Substitutions in an antibody Fv designed against a DUF2835 protein

The target was a DUF2835 domain-containing protein from Chromatiaceae.

Target sequence: MNTFFFSLKIHQDAFQAYYTGQARRVSVVAENGKRLELPAHVFRPFVNHQGVTGRFKVTIDDQYRLIQLERV

Starting Fv, with heavy (H:) and light (L:) chains each numbered sequentially: VH: QVQLVESGGGLVQPGGSLRLSCAASGFTFGTYRMSWVRQAPGKGLEWVSAIAIYLNRTYYADSVKGRFTISRDNSKNTLYLQMNSLRAEDTAVYYCARLNVDYSSNPYLGVWGQGTLVTVSS VL: QSALTQPASVSGSPGQSITISCTGTSSDAGALAYISWYQQHPGKAPKLMIYGVSNRPSGVSNRFSGSKSGNTASLTISGLQAGDEADYYCSSFNLKQQKWVFGTGTKVEIK

The predicted pose of the binder on its target:
Amino acid sequence: MNTFFFSLKIHQDAFQAYYTGQARRVSVVAENGKRLELPAHVFRPFVNHQGVTGRFKVTIDDQYRLIQLERV
Amino acid sequence: QVQLVESGGGLVQPGGSLRLSCAASGFTFGTYRMSWVRQAPGKGLEWVSAIAIYLNRTYYADSVKGRFTISRDNSKNTLYLQMNSLRAEDTAVYYCARLNVDYSSNPYLGVWGQGTLVTVSS
Amino acid sequence: QSALTQPASVSGSPGQSITISCTGTSSDAGALAYISWYQQHPGKAPKLMIYGVSNRPSGVSNRFSGSKSGNTASLTISGLQAGDEADYYCSSFNLKQQKWVFGTGTKVEIK
Repeated sequence: MNTFFFSLKIHQDAFQAYYTGQARRVSVVAENGKRLELPAHVFRPFVNHQGVTGRFKVTIDDQYRLIQLERV
Repeated sequence: QVQLVESGGGLVQPGGSLRLSCAASGFTFGTYRMSWVRQAPGKGLEWVSAIAIYLNRTYYADSVKGRFTISRDNSKNTLYLQMNSLRAEDTAVYYCARLNVDYSSNPYLGVWGQGTLVTVSS
Repeated sequence: QSALTQPASVSGSPGQSITISCTGTSSDAGALAYISWYQQHPGKAPKLMIYGVSNRPSGVSNRFSGSKSGNTASLTISGLQAGDEADYYCSSFNLKQQKWVFGTGTKVEIK
């Protein structure tokens, strides 16, 4: 298992594509430089009027399955 | 305050069904893997089932596979366990537990409910 | 489903140190992976005491320590107190199967 930290700021207008199911994945660069692609819908619990913002901790297994996502 | 509260336990006949609920509060429920762990009277802990945060992937102990179904409703912050074809050996206190992972990728069951008793007897 | 083997009971006097063993019985590579320890008082839910073999969560006394050597993990309670009387369970997480395995449990008794 591996844990990564990243910051995300997606404006509400840009995030609307994920509500319609047209957008597929969010590409982020972790603080250690690794590029990650995460399913956009896992961020839905963090959506507000400003979109999705914050610093996140994500844990994935060796088969790239999501184990945990937290805003920190 | 992070809290898990189980409900739905009771007395049921062998072959019957029962649905347990676990109400979560104080954290972002939909981004945590959740588990059910049971304990028969006077016995040790036995992991029963887990549900992931993505694609609702589910995992079961061999002893319950095919009879129990774990599910979640993230809009209601609630975890469920549907128990079918119940047997006397399913008699236990059932706990829901939240998976935590630390900075170094160590998983553990960090938050537990108080449990709900299921008794299977004729 | 395999269980991790623990002694049924361990006893000690107030102020002593005791050690609880947890031994893997599986031939799988992950038999003692991701070790955690839980304390359970009668009628109560389990409480996490140690995770990742040796890490203490916030709020757990430094009298509790964990270690691992070979196929055996250990929980040591130093400065034994009446409040330490409880059942203790080790647990391992199998990453390949995505399943937890608990130990058989150890009752700690104060003389």

All structures and effects on binding were computed, not measured, and may be mistaken.

In round 1, H:R33->V + H:Y103->D gave a better predicted binder and was kept. The starting Fv could not be placed reliably on the target. Now H:V33 in CDR-H1 lay against target I67 and made a backbone hydrogen bond to Q68, while H:D103 in CDR-H3 met target F5 and formed a salt bridge with K57. Both the hydrophobic fit and the charge pairing may have helped.

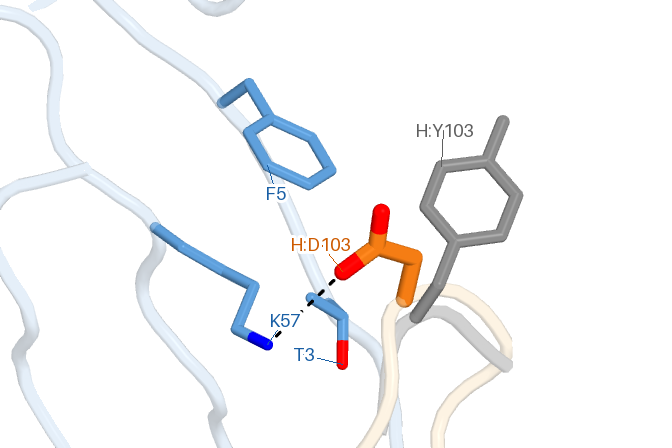
H:Y103->D near target T3, F5 and K57, with the old side chain gray, the new one orange and target residues blue. The close-ups each come from a single predicted structure, whose polar contacts are dashed; some don't hold up in repeat predictions, and the text doesn't count them.

Round 2 tried H:Y54->E + H:D102->E, a far poorer predicted binder than the best design so far. H:Y54 had rested on target R65, and H:D102 had grazed T3 and K57. The variant had no reliable placement, although both glutamates replaced residues near positive target side chains.

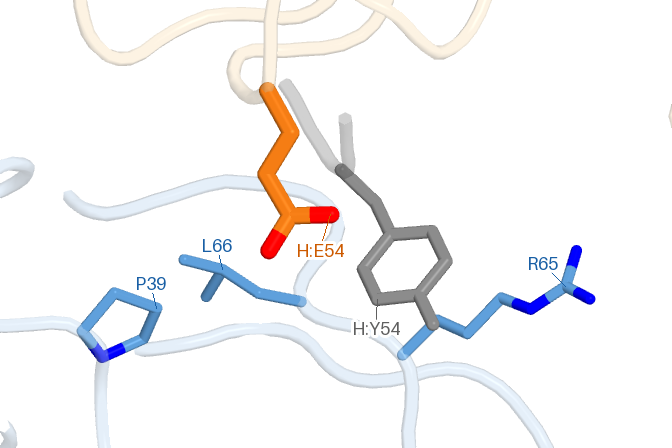
H:Y54->E with target P39, R65 and L66.

H:D102->S alone, in round 3, made a better predicted binder and was carried forward. Serine brushed target T3 and K57 just as aspartate had, so the contacts did not explain the gain.

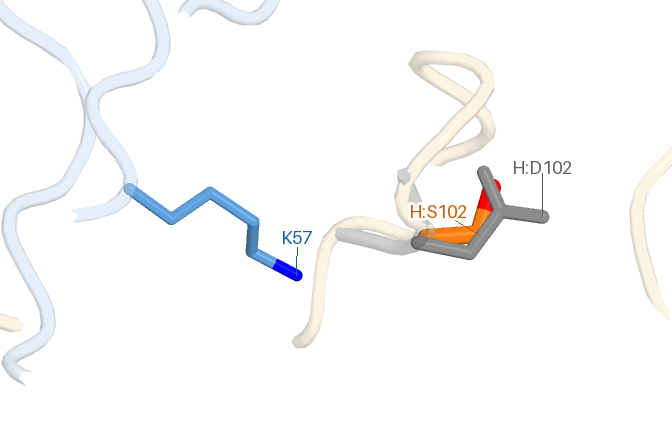
H:D102->S beside target K57.

Round 4 combined H:T28->W + H:R57->D and produced a much poorer predicted binder. Tryptophan lay against helical target residues P45 and F46, as threonine had. In CDR-H2, H:R57 had sat near the like charge of target R65, yet aspartate formed no lasting contact in its place.

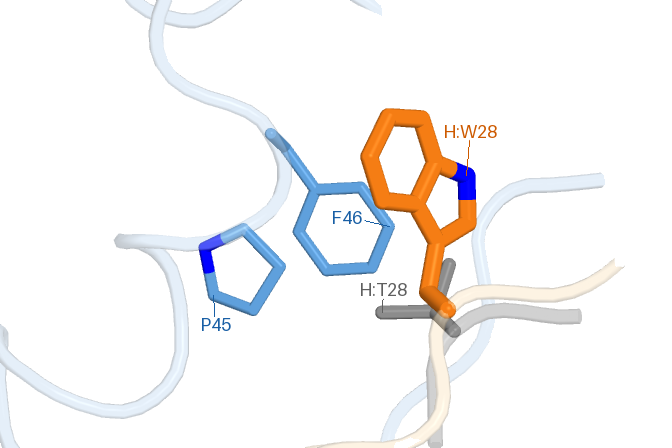
H:T28->W with target P45 and F46.

With H:I53->T + H:L99->T, round 5 yielded a far poorer predicted binder. H:I53 had pressed against target L66, I67 and Q68, and H:L99 had met Q68 through packing and a backbone hydrogen bond. The binding mode became uncertain, possibly because smaller, polar threonines covered this partly hydrophobic stretch less well.

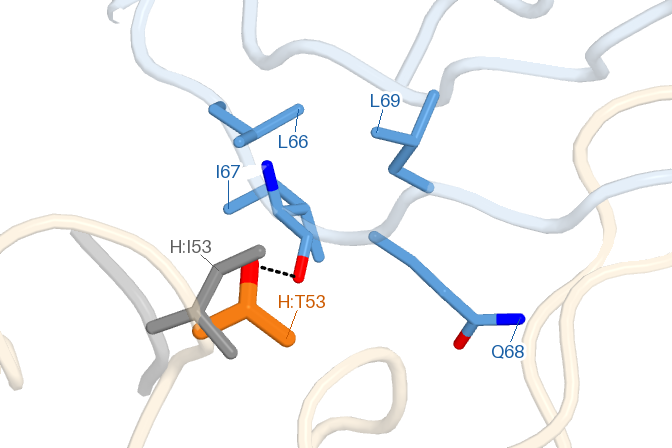
H:I53->T with target L66, I67, Q68 and L69.

Round 6 introduced H:S105->I, and the result was a much poorer predicted binder. The CDR-H3 serine had touched target M1 and hydrogen-bonded to the backbone and side chain of T3. With isoleucine no dependable complex emerged, suggesting that either the lost hydroxyl or the added bulk mattered.

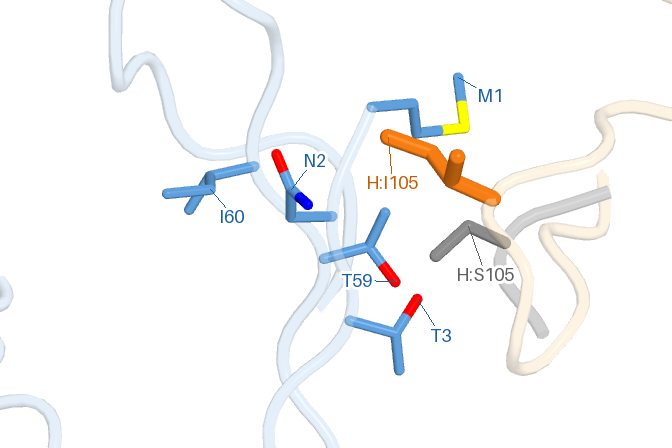
H:S105->I laid onto the earlier design's pose, with target M1, N2, T3, T59 and I60.

In round 7, H:R57->D by itself gave a far poorer predicted binder. Charge reversal might have been expected to attract target R65, but aspartate again found no steady partner. H:V33 and H:L99 lost their backbone hydrogen bonds to target Q68, and H:I53 left I67. New contacts from H:Y54, H:Y59 and H:V101 to target P39, R65 and Q68, respectively, apparently did not compensate. This substitution could account for round 4, leaving the effect of H:W28 unresolved.

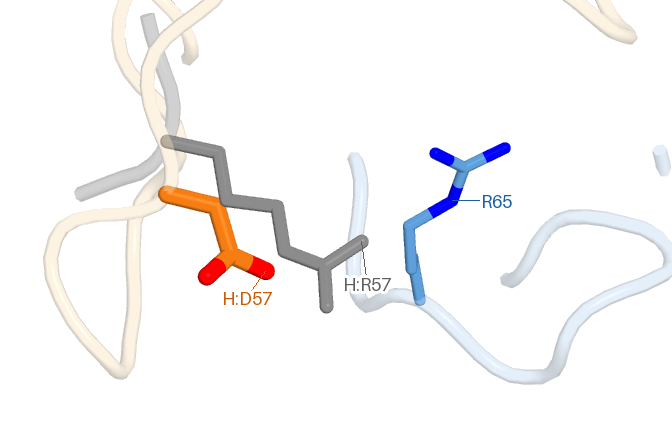
H:R57->D beside target R65.

Round 8 paired H:Y32->F + H:Y54->M, and this better predicted binder became the best design so far. H:F32 stayed against target Q68 and E70 but gave up the tyrosine's hydrogen bond to E70. H:M54 reached target P39, H41 and L66 instead of R65, against which H:R57 now settled. The flexible, nonpolar methionine may have suited that patch, though neither substitution was tested alone.

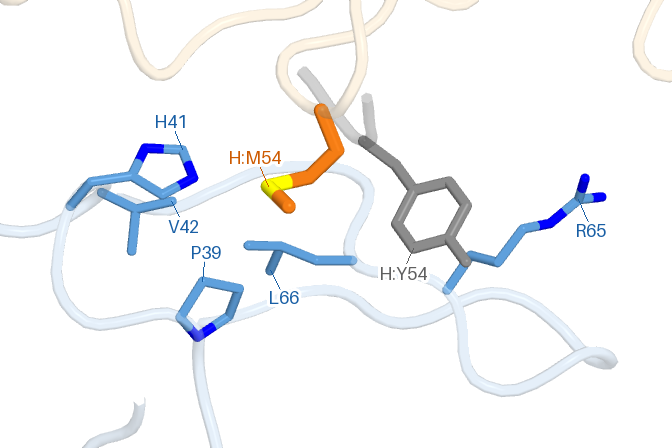
H:Y54->M with target P39, H41, V42, R65 and L66.

H:S102->T + H:S105->Y, in round 9, made a far poorer predicted binder. H:S102 had only skimmed target T3 and K57, whereas H:S105 had engaged M1 and T3 closely. The variant could not be positioned with confidence. Crowding at H:105 was a plausible cause, as in round 6, but threonine may have contributed.

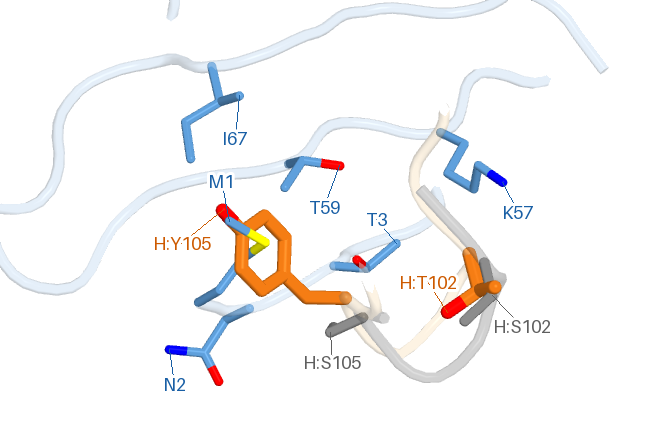
H:S105->Y and H:S102->T laid onto the earlier design's pose, with target residues including M1, T3 and K57.

Round 10 tested H:R57->K + L:Y34->F and returned a poorer predicted binder. Lysine kept the positive charge but lost arginine's contact with target R65, and L:F34 lost the tyrosine's faint touch on target M1. Arginine's flat guanidinium group, which can stack against another arginine, may have mattered more than its charge.

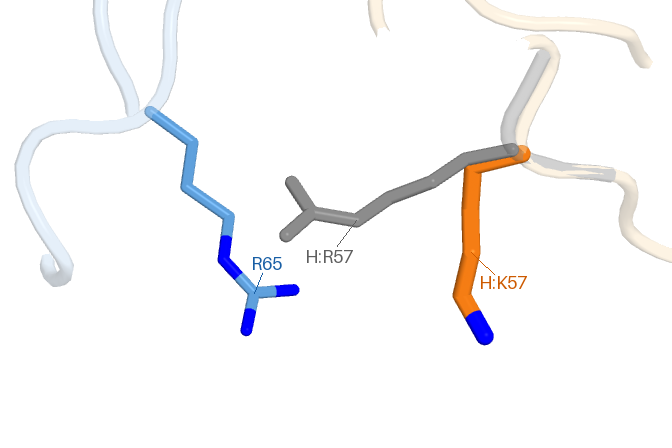
H:R57->K beside target R65.

In round 11, H:S105->G + L:L95->G produced a better predicted binder, and both were retained. H:G105 exchanged the serine's contacts for a backbone-to-backbone hydrogen bond with target M1. In CDR-L3, leucine had leaned on target M1 and D62, whereas L:G95 only grazed D61 and R65. Hydrogen bonds involving backbone atoms also appeared from H:D103, L:Y34 and L:K96 to target T3, M1 and R65, respectively. Removing side chains may have let the loops approach more closely, which pointed to bulk as the problem in round 6.

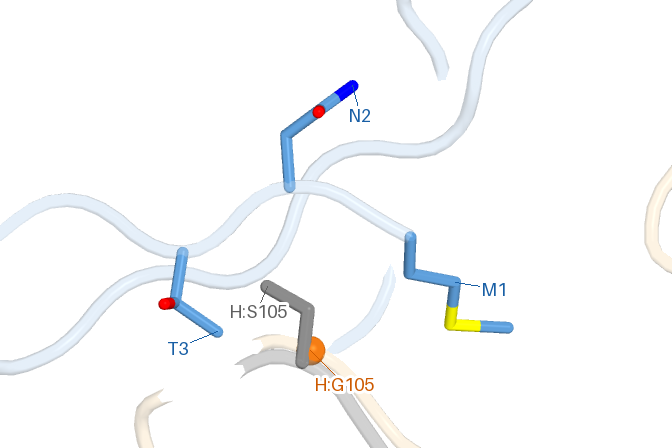
H:S105->G with target M1, N2 and T3.

Round 12, H:F32->I + H:V101->I, led to a poorer predicted binder. H:I32 still met target Q68 and E70, and H:I101 kept the backbone hydrogen bond to target K57 and the contact with T59. H:T31 even gained contact with target P45, so the contacts left the decline unexplained.

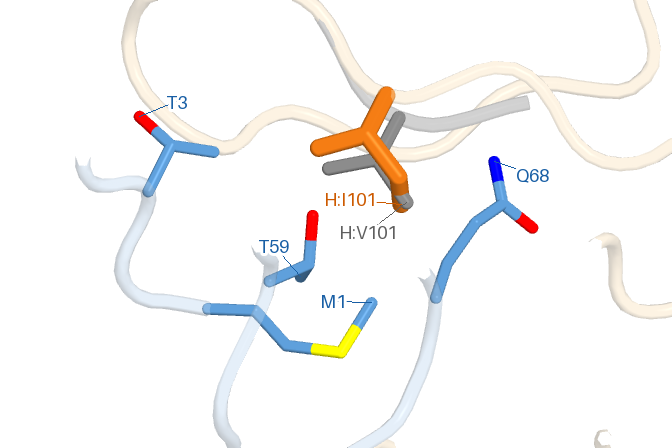
H:V101->I with target M1, T3, T59 and Q68.

The round 13 variant, H:R57->P + L:Y34->M, was a poorer predicted binder. Proline lost the contact with target R65, and methionine, lacking a hydroxyl, replaced the tyrosine's hydrogen bond to the target M1 backbone with a glancing touch. Either loss may have outweighed new packing of H:M54 on target V42 and H:V101 on M1.

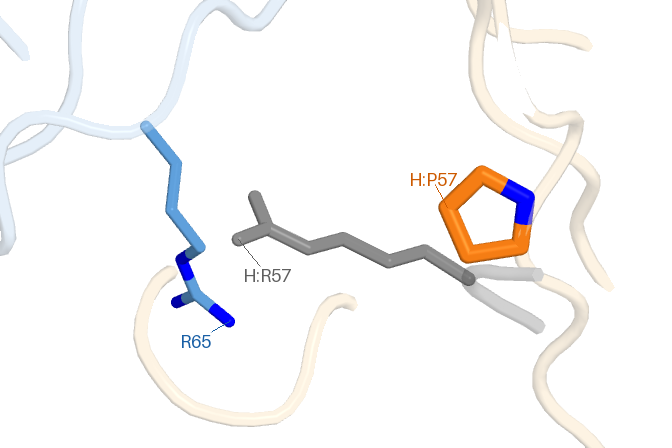
H:R57->P beside target R65.

Round 14 brought H:I53->Y + H:V101->K and a much poorer predicted binder. Compact, branched side chains had fitted against target L66 to Q68 and against T59, respectively. No reliable binding mode remained, perhaps because these sites could not accommodate a large ring or a long, charged chain.

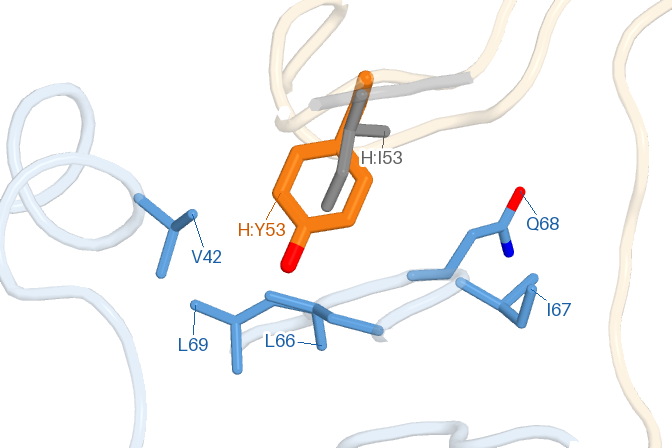
H:I53->Y laid onto the earlier design's pose, with target V42 and L66 to L69.

In round 15, H:S102->E + H:G105->Y gave a far poorer predicted binder. Serine had lightly touched target T3 and K57, and glycine had bonded to the M1 backbone. Placement became uncertain, as in every earlier variant with glutamate at H:102 or a bulky residue at H:105, suggesting little room near the target's N-terminus.

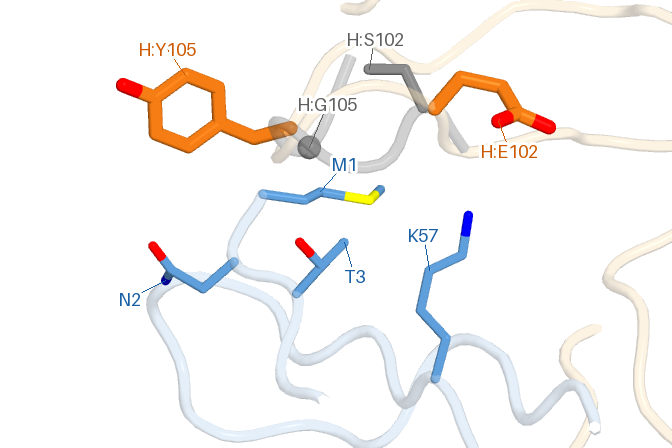
H:G105->Y and H:S102->E laid onto the earlier design's pose, with target M1, N2, T3 and K57.

The best design overall came from round 11 and carried H:Y32->F + H:R33->V + H:Y54->M + H:D102->S + H:Y103->D + H:S105->G + L:L95->G. It was a far better predicted binder than the start, with a confidently modelled interface.

Final sequence: VH: QVQLVESGGGLVQPGGSLRLSCAASGFTFGTFVMSWVRQAPGKGLEWVSAIAIMLNRTYYADSVKGRFTISRDNSKNTLYLQMNSLRAEDTAVYYCARLNVSDSGNPYLGVWGQGTLVTVSS VL: QSALTQPASVSGSPGQSITISCTGTSSDAGALAYISWYQQHPGKAPKLMIYGVSNRPSGVSNRFSGSKSGNTASLTISGLQAGDEADYYCSSFNGKQQKWVFGTGTKVEIK

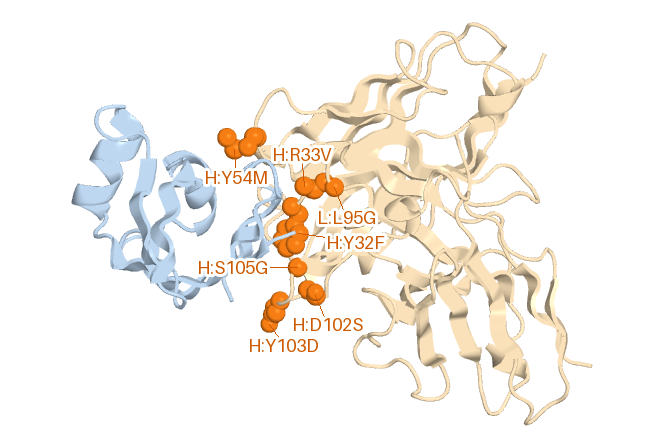
The final complex, with the target pale blue, the binder pale orange and side chains that differ from the start as orange spheres.

Overall, the predictions favored nonpolar side chains along target L66 to E70, supplied by H:F32, H:V33, H:I53 and H:L99, with backbone hydrogen bonds from H:V33 and H:L99 to Q68 and from H:T31 to L69. Nearby, flexible H:M54 covered target P39 and H41, and H:T28 met P45 and F46. They also favored an acidic H:103 opposite target K57, valine at H:101 against T59, and arginine at H:57 against R65 despite the like charge. Around the target's N-terminus they preferred serine at H:102, glycines at H:105 and L:95, and a hydrogen-bonding tyrosine at L:34. They disfavored bulk at H:105, replacement of H:R57 and, on the evidence of paired substitutions only, glutamate at H:102 or a polar or aromatic replacement for H:I53.